# Nanobody mutants against a Nannocystis GreA/GreB family elongation factor

The target is a GreA/GreB family elongation factor from Nannocystis.

Target sequence: MSGSKVQFGAKVKILNVDSKEEQTVQIVGPEEADMKQGRIAVNSPLARALLSHDVGDEVKVMMPAGSRTFRILEISYS

Starting nanobody, numbered sequentially along the chain: QVQLQESGGGLVQTGGSLRLSCKASGRTSSINTMAWSRQAPGKQREFVASINLRKGSTYYSGSVKGRFTVSRDNAKETVYLQMNDLKPEDSAVYYCAAYVKTASGRRYRLESYWGRGTQVTVSS

Predicted complex (target, then binder):
């Protein structure tokens, strides 16, 4: 159970609850960020909102285009 | 491992109300979230409402927000959908779903279980 929370290095599949679009991101160090590859910096607004949350949690994120709500569908570590 | 039984569907006039129930059985303590979806003839199934059984948080589609309320009983084995101010476009088969957190190795995900559905028909 403790390994089920979002932490540094996680690949996290999320659902935008309004648009129904799904995406997968990986939480990485700031120097490894690459939006085209889905790598988000650990200090980014999205990563901060996801950290310490579990599968099934809904998180609200302030993004440049406005507030978004995401549901965590999957967390994996490889 | 989780079985779901919907009830409470039927025929109702525009502006009326219905209350749907979904009783879960089996390994119900493992359910993270329960939800309602609906499907009208010729249309794709669409999300209606959900409730996180752990935290109690709820979410609604825009088309039902303010008219429908999802809730749970104290035992967290039954969820309800209170449908008020019903409209003809609400006519559909309503499905209950349960989402169970599962783990396989270092992969954690929601797996879904679905009921057989209950018909709601709103006449004009």
């Amino acid at each position: 159970m403790s390994g089920s929370k979002v932490q540094f290095g996680a690949k996290v599949k999320i659902l935008n609850v309004d648009s129904k679009e799904e995406q997968t991101v990986q939480i990485v160090g700031p120097e490894e960020a690459d939006m085209k590859q889905g790598r988000i910096a650990v200090n980014s607004p999205l990563a901060r909102a996801l950290l310490s949350h579990d599968v099934g949690d809904e998180v609200k994120v302030m993004m440049p285009a406005g507030s978004r709500t995401f549901r965590i569908l999957e967390i994996s570590y490889s | 491992q989780v079985q779901l039984q919907e009830s409470g569907g039927g025929l109702v006039q525009t502006g009326g109300s219905l209350r749907l129930s979904c009783k879960a059985s089996g390994r119900t303590s493992s359910i993270n979230t329960m939800a309602w979806s609906r499907q009208a003839p010729g249309k794709q199934r669409e999300f209606v409402a959900s409730i996180n059984l752990r935290k109690g948080s709820t979410y609604y589609s825009g088309s039902v927000k303010g008219r429908f309320t999802v809730s749970r009983d104290n035992a967290k084995e039954t969820v309800y959908l209170q449908m008020n101010d019903l409209k003809p476009e609400d006519s559909a088969v309503y499905y209950c779903a349960a989402y169970v957190k599962t783990a396989s190795g270092r992969r954690y995900r929601l797996e879904s279980y679905w009921g057989r559905g209950t018909q709601v028909t709103v006449s004009s």

Every structure and outcome here comes from a computed prediction of the interface, not from a measurement.

## R109→S

Q: With the starting nanobody as the baseline, what does R109→S in CDR3 do?

A: The mutant ranks lower. R109 rests against the target's E74, whereas with serine the complex cannot be modelled reliably. A long, positive side chain probably suits this acidic neighbour better than a short, neutral one. The baseline stays.

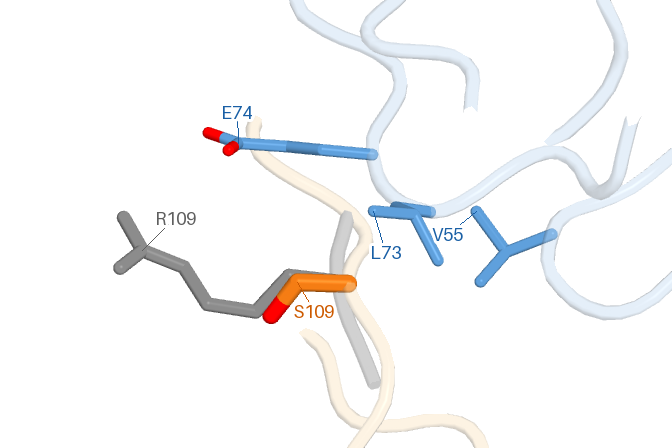
R109→S beside target V55, L73 and E74, with the old side chain in gray, the new one in orange and target residues in blue. Each close-up shows one of several predicted models, with close polar atoms joined by dashes; the text counts only contacts that most of the models share.

## R106→Q

Q: How does R106→Q, also in CDR3, fare?

A: It is predicted to destabilize the complex and is not kept. R106 lies against the target's Y77, and their backbones share a hydrogen bond. Glutamine could in principle make that bond too, yet the mutant has no dependable pose, which suggests that the arginine side chain itself matters.

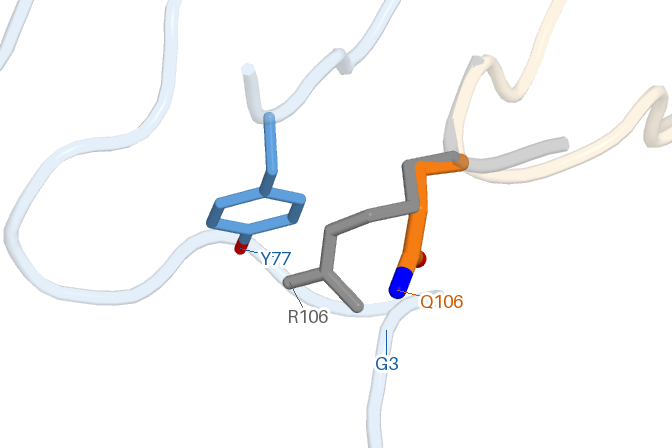
R106→Q with target G3 and Y77.

## L110→V

Q: What happens when L110→V shortens a hydrophobic side chain in CDR3?

A: The mutant is predicted to bind more tightly and becomes the baseline. Leucine touches the target's V55 and G56, while valine touches G56 and L73, preserving the backbone hydrogen bond to L73. Elsewhere, binder N32 gains a hydrogen bond to target D57, and binder Y59 settles against target V59 and K60. Valine favors extended backbones, and its compactness may let the other loops move closer.

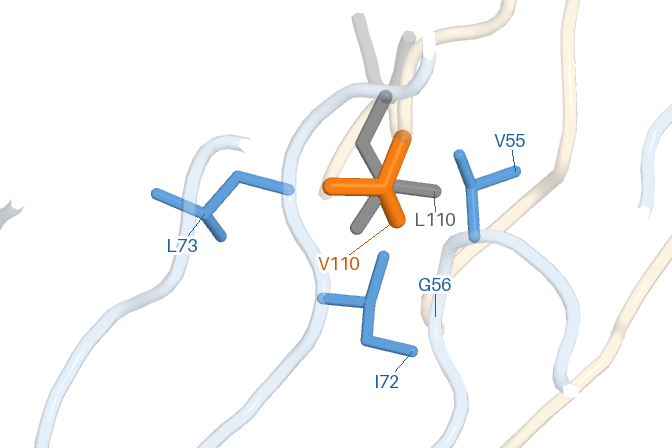
L110→V among target V55, G56, I72 and L73.

## R106→G

Q: What is the effect of removing a CDR3 side chain with R106→G?

A: The change is predicted to be very damaging, so the baseline stands. Arginine packs against the target's Y77 and pairs with its backbone, but the glycine mutant cannot be placed with confidence. Lost packing and a more flexible loop are both plausible causes.

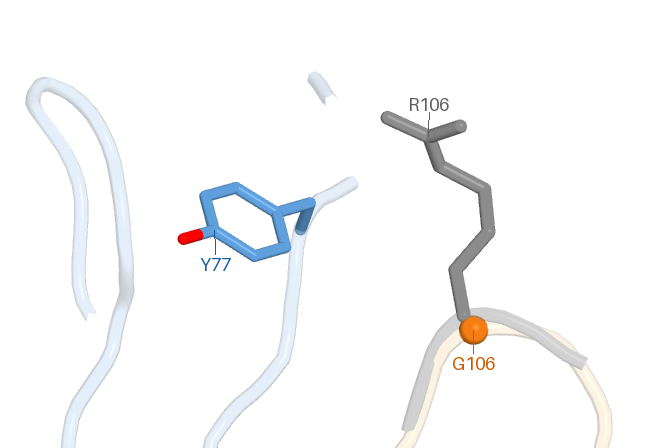
R106→G next to target Y77.

## Y59→H/V110→R

Q: What comes of pairing Y59→H in CDR2 with V110→R in CDR3?

A: This mutant ranks far lower and is set aside. In the baseline, Y59 hydrogen-bonds to the backbone of target E58 and lies across E58, V59, K60 and T69, while V110 fits against G56 and L73. No reliable arrangement emerges for the mutant. Arginine may be too long and polar for valine's site, but the two changes cannot be judged separately.

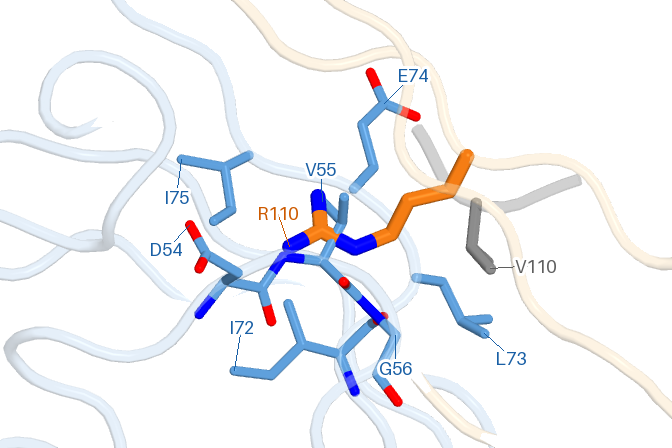
V110→R, laid onto the earlier design's pose, with target V55, G56, I72 and L73.

## Y108→W

Q: How does the complex respond to a larger aromatic ring in CDR3, Y108→W?

A: The change is predicted to stabilize the complex, and it is carried forward. Tyrosine contacts the target's G3, S4, V55 and I75. Tryptophan trades the packing on I75 for packing on Y77, retaining the other contacts and the backbone hydrogen bond to I75. Binder R54 also forms a salt bridge with target D57. The broader ring probably spans the surface between the target's two ends more effectively.

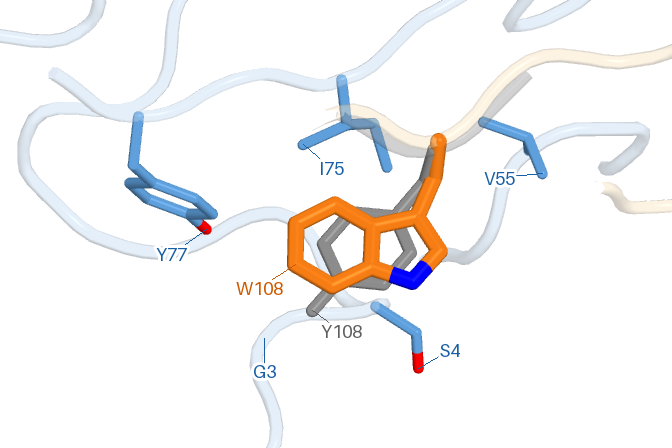
Y108→W among target G3, S4, V55, I75 and Y77.

## Y59→Q/S112→K

Q: Where does Y59→Q in CDR2, combined with S112→K in CDR3, leave the design?

A: It ranks higher, and both changes enter the baseline. Y59 packs against target E58 and hydrogen-bonds to its backbone, whereas glutamine leans on T69 instead. Neither serine nor lysine at 112 touches the target consistently, and binder V110 picks up a contact with target V55. These contacts do not clearly explain the gain, and neither change can be credited alone.

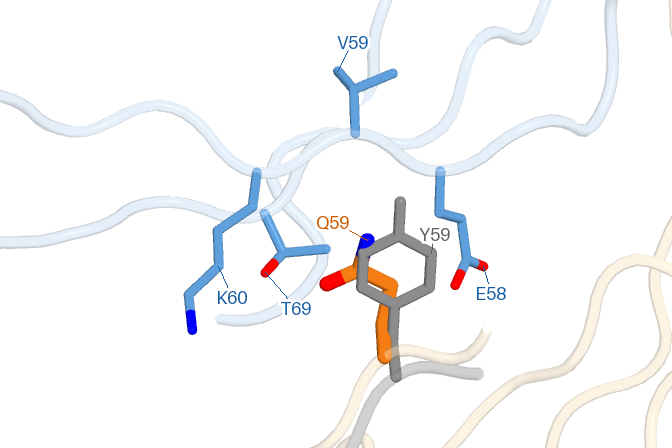
Y59→Q with target E58, V59, K60 and T69.

## V110→I

Q: What does one extra carbon in CDR3 do, in V110→I?

A: The mutant is predicted to bind much more weakly, and valine stays. Valine contacts the target's V55 and L73. Isoleucine keeps these, along with the backbone hydrogen bond to L73, and also reaches G56 and R71. Touching more is evidently no guarantee of a better fit. Since valine also outranks leucine here, the site probably has limited room.

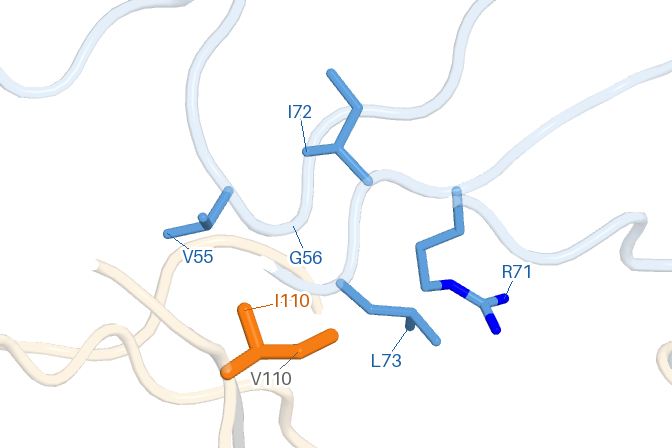
V110→I among target V55, G56, R71 and L73.

## T33→F

Q: How does an aromatic residue fare in CDR1, with T33→F?

A: It is predicted to destabilize the complex greatly and is dropped. Threonine hydrogen-bonds to the backbone of target G56, while phenylalanine, with no hydroxyl, lies against R71 instead. Other links disappear too: binder N32 loses its hydrogen bond to D57, Y99 loses its own to R71, and framework residue F47 leaves target V17. The bulky ring seems to disturb the interface well beyond its own position.

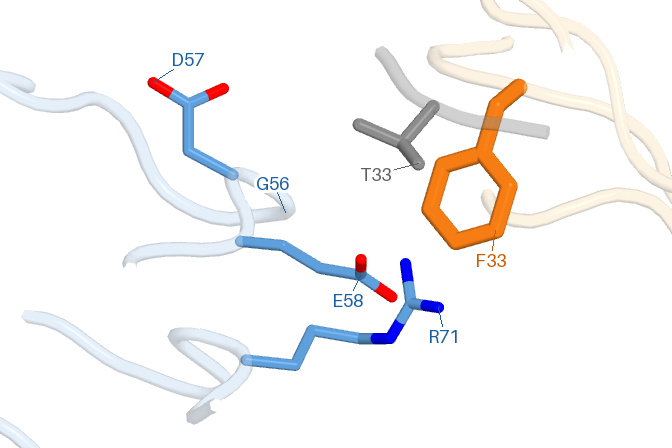
T33→F near target G56, D57, E58 and R71.

## W108→L/V110→L

Q: What is the result of placing two leucines in CDR3, W108→L/V110→L?

A: The mutant ranks far lower, leaving the baseline unchanged. W108 covers the target's G3, S4, V55 and Y77, and V110 sits against V55 and L73, but the double mutant yields no trustworthy pose. Leucine at 110 has already ranked below valine, and at 108 it may be a poor substitute for a broad, flat ring. The share due to each is unknown.

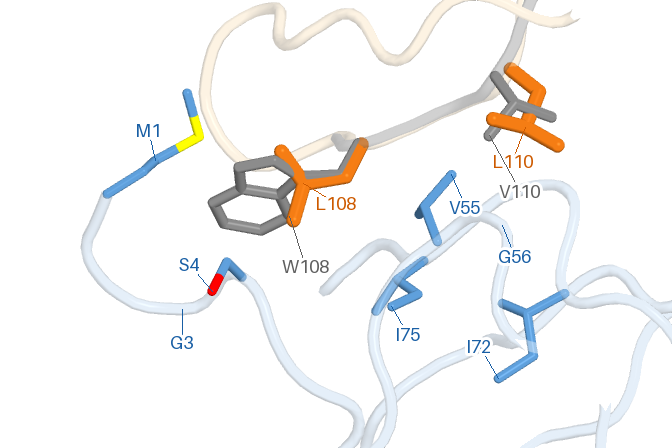
W108→L/V110→L with target G3, S4, V55, G56 and I75.

## R107→Q/V110→I

Q: How do the CDR3 changes R107→Q and V110→I perform together?

A: The pair is predicted to be very damaging and is not adopted. Glutamine retains arginine's packing on target E74 and S76, but the salt bridge to E74 becomes a neutral hydrogen bond. Isoleucine again extends beyond valine's contacts to G56 and R71. Because V110→I alone already causes a large drop, this mutant says little about the value of R107's charge.

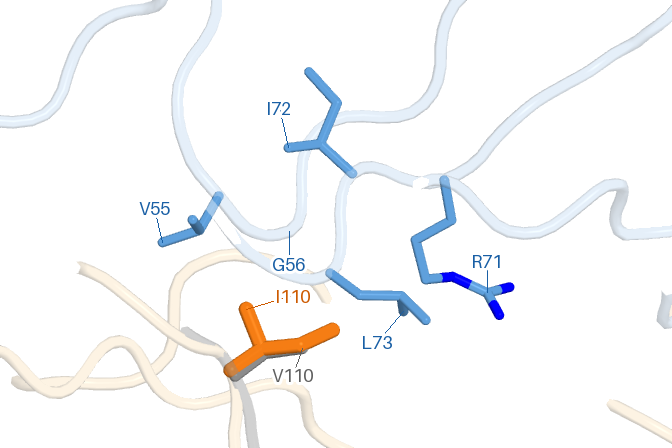
V110→I in the double mutant, with target V55, G56, R71 and L73.

## R106→G with W108, Q59 and K112

Q: What does R106→G do now that the baseline also carries W108, Q59 and K112?

A: Predicted binding is weaker, so arginine remains. R106 packs on target Y77, pairs with its backbone, and makes further hydrogen bonds to the backbone of Y77 and S78. Glycine merely grazes I75, S76 and Y77, and the neighbouring binder residue R107 loses its packing on E74. The drop is smaller than on the earlier baseline, but arginine still appears to hold this stretch of CDR3 against the target's C-terminus.

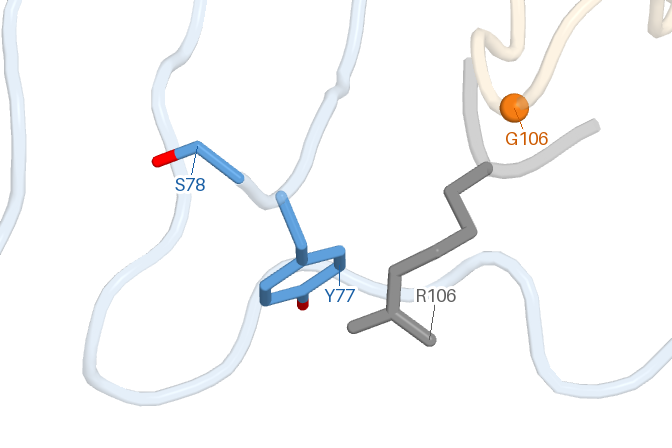
R106→G beside target Y77 and S78.

## W108→R

Q: What follows when W108→R exchanges a ring for a positive charge in CDR3?

A: The mutant ranks much lower, and tryptophan is kept. Arginine preserves the contacts with target G3, S4 and V55 and the backbone bond to I75. It adds a hydrogen bond to the backbone of G3 and a salt bridge to D54, but no longer touches Y77. Meanwhile, binder R54 loses its own salt bridge to target D54. The new charge pair may thus only replace an existing one, at the cost of aromatic packing.

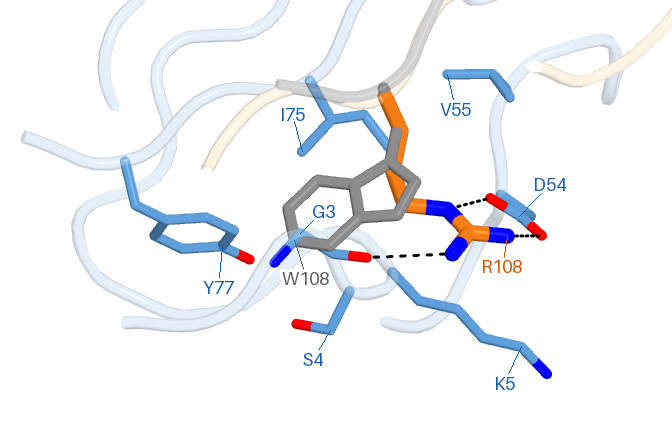
W108→R with target G3, S4, D54, V55, I75 and Y77.

## Y99→H/K101→D

Q: What is the outcome of Y99→H/K101→D, earlier in CDR3?

A: A large destabilization of the complex is predicted, and the baseline holds. Y99 packs against and hydrogen-bonds to target R71, and K101 rests on V55. The mutant's position on the target is too uncertain to read contacts from. Aspartate might be repelled by the target's nearby D54, and histidine might fall short of R71, but neither change is tested alone.

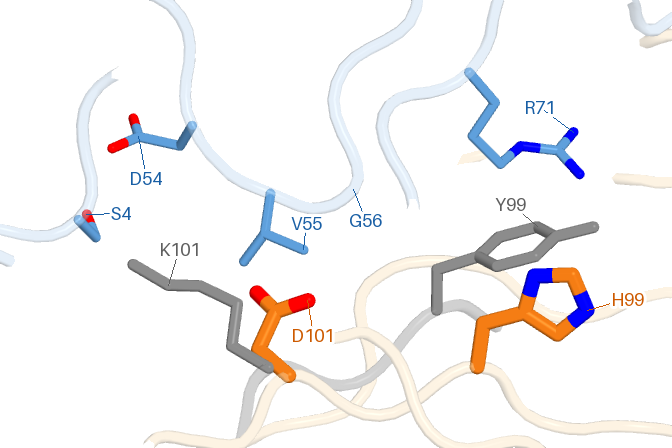
Y99→H/K101→D near target D54, V55 and R71.

## T33→I

Q: How does T33→I, which keeps a branched side chain in CDR1, compare with the baseline?

A: It is predicted to bind far more weakly and is discarded. Isoleucine lies against target G56, D57 and E58 but lacks threonine's hydrogen bond to the G56 backbone. Binder N32 also loses its packing on G56 and its hydrogen bond to D57. As with phenylalanine, a larger, nonpolar side chain seems to disrupt this polar contact.

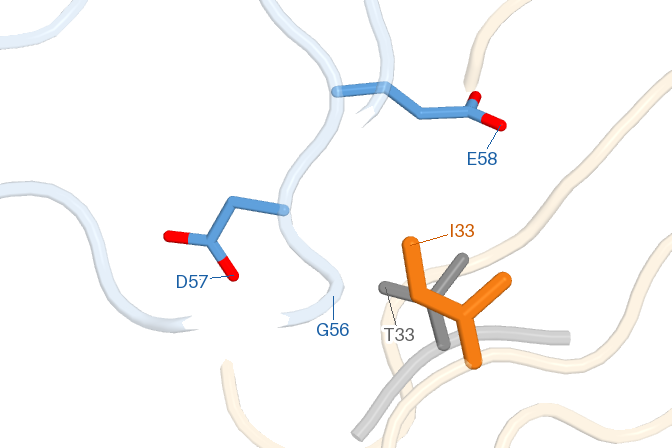
T33→I against target G56, D57 and E58.

## S50→G/R106→H

Q: What happens with S50→G in CDR2 alongside R106→H in CDR3?

A: The mutant ranks lower, and neither change is retained. Serine hydrogen-bonds to target E58, which glycine hardly reaches. Histidine keeps the backbone pairing with Y77 but gives up arginine's packing there and its additional hydrogen bonds to Y77 and S78. Either loss, or both, could account for the result.

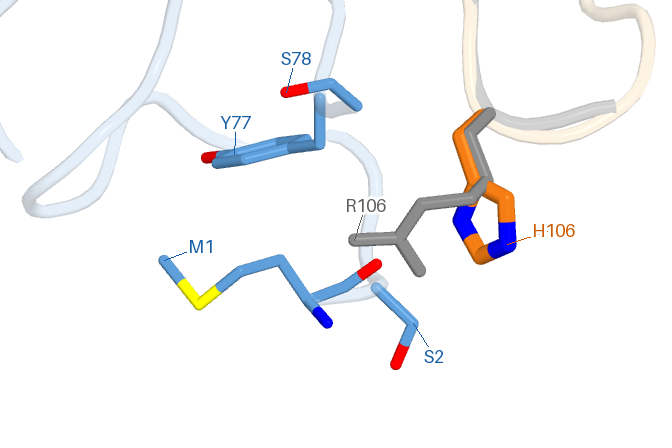
R106→H with target Y77 and S78.

## The resulting design

The best design carries Y59→Q/Y108→W/V110 in place of L110/S112→K. It ranks far higher than the starting nanobody, and its predicted interface is moderately confident.

Final sequence: QVQLQESGGGLVQTGGSLRLSCKASGRTSSINTMAWSRQAPGKQREFVASINLRKGSTQYSGSVKGRFTVSRDNAKETVYLQMNDLKPEDSAVYYCAAYVKTASGRRWRVEKYWGRGTQVTVSS

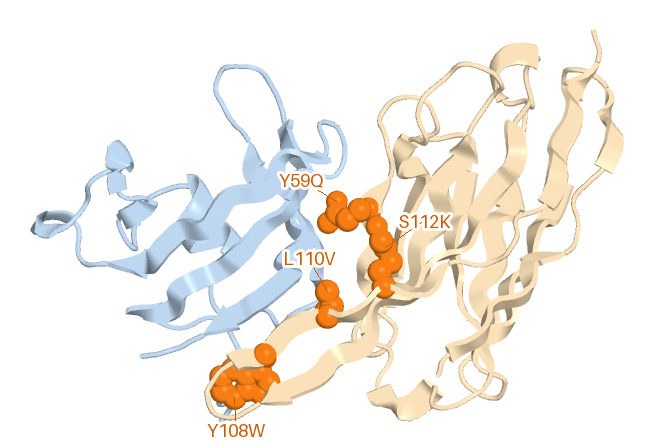
The whole final complex, with the target in pale blue, the binder in pale orange and the side chains that differ from the start as orange spheres.

## What this target wants from a binder

The predictions favor a CDR3 that runs along the target's last strand and the loop after it, with binder residues 106, 108 and 110 making backbone hydrogen bonds to target Y77, I75 and L73. Along this stretch, they favor arginine at 106 against Y77, a broad tryptophan ring at 108 over G3, S4, V55 and Y77, and compact valine at 110 against V55 and L73. Arginine is also preferred at 109, beside target E74. R107 forms a salt bridge with E74, though its contribution is not isolated.

A second, polar patch spans target D54 to E58. Here the predictions favor a small hydrogen-bonding residue, threonine, at binder position 33 to meet the backbone of G56. Around it, binder N32, N52 and K55 engage D57, S50 engages E58, and R54 pairs with D54. Binder Y99 and K101 add contacts with target R71 and V55, and Q59 and K112 are supported only as a pair.

The predictions argue against shortening the arginines at 106 and 109, enlarging valine 110, placing bulky nonpolar residues at 33, or trading the ring at 108 for a positive charge. Against this target, an added contact can come with a lower rank, especially when the binder's other contacts give way.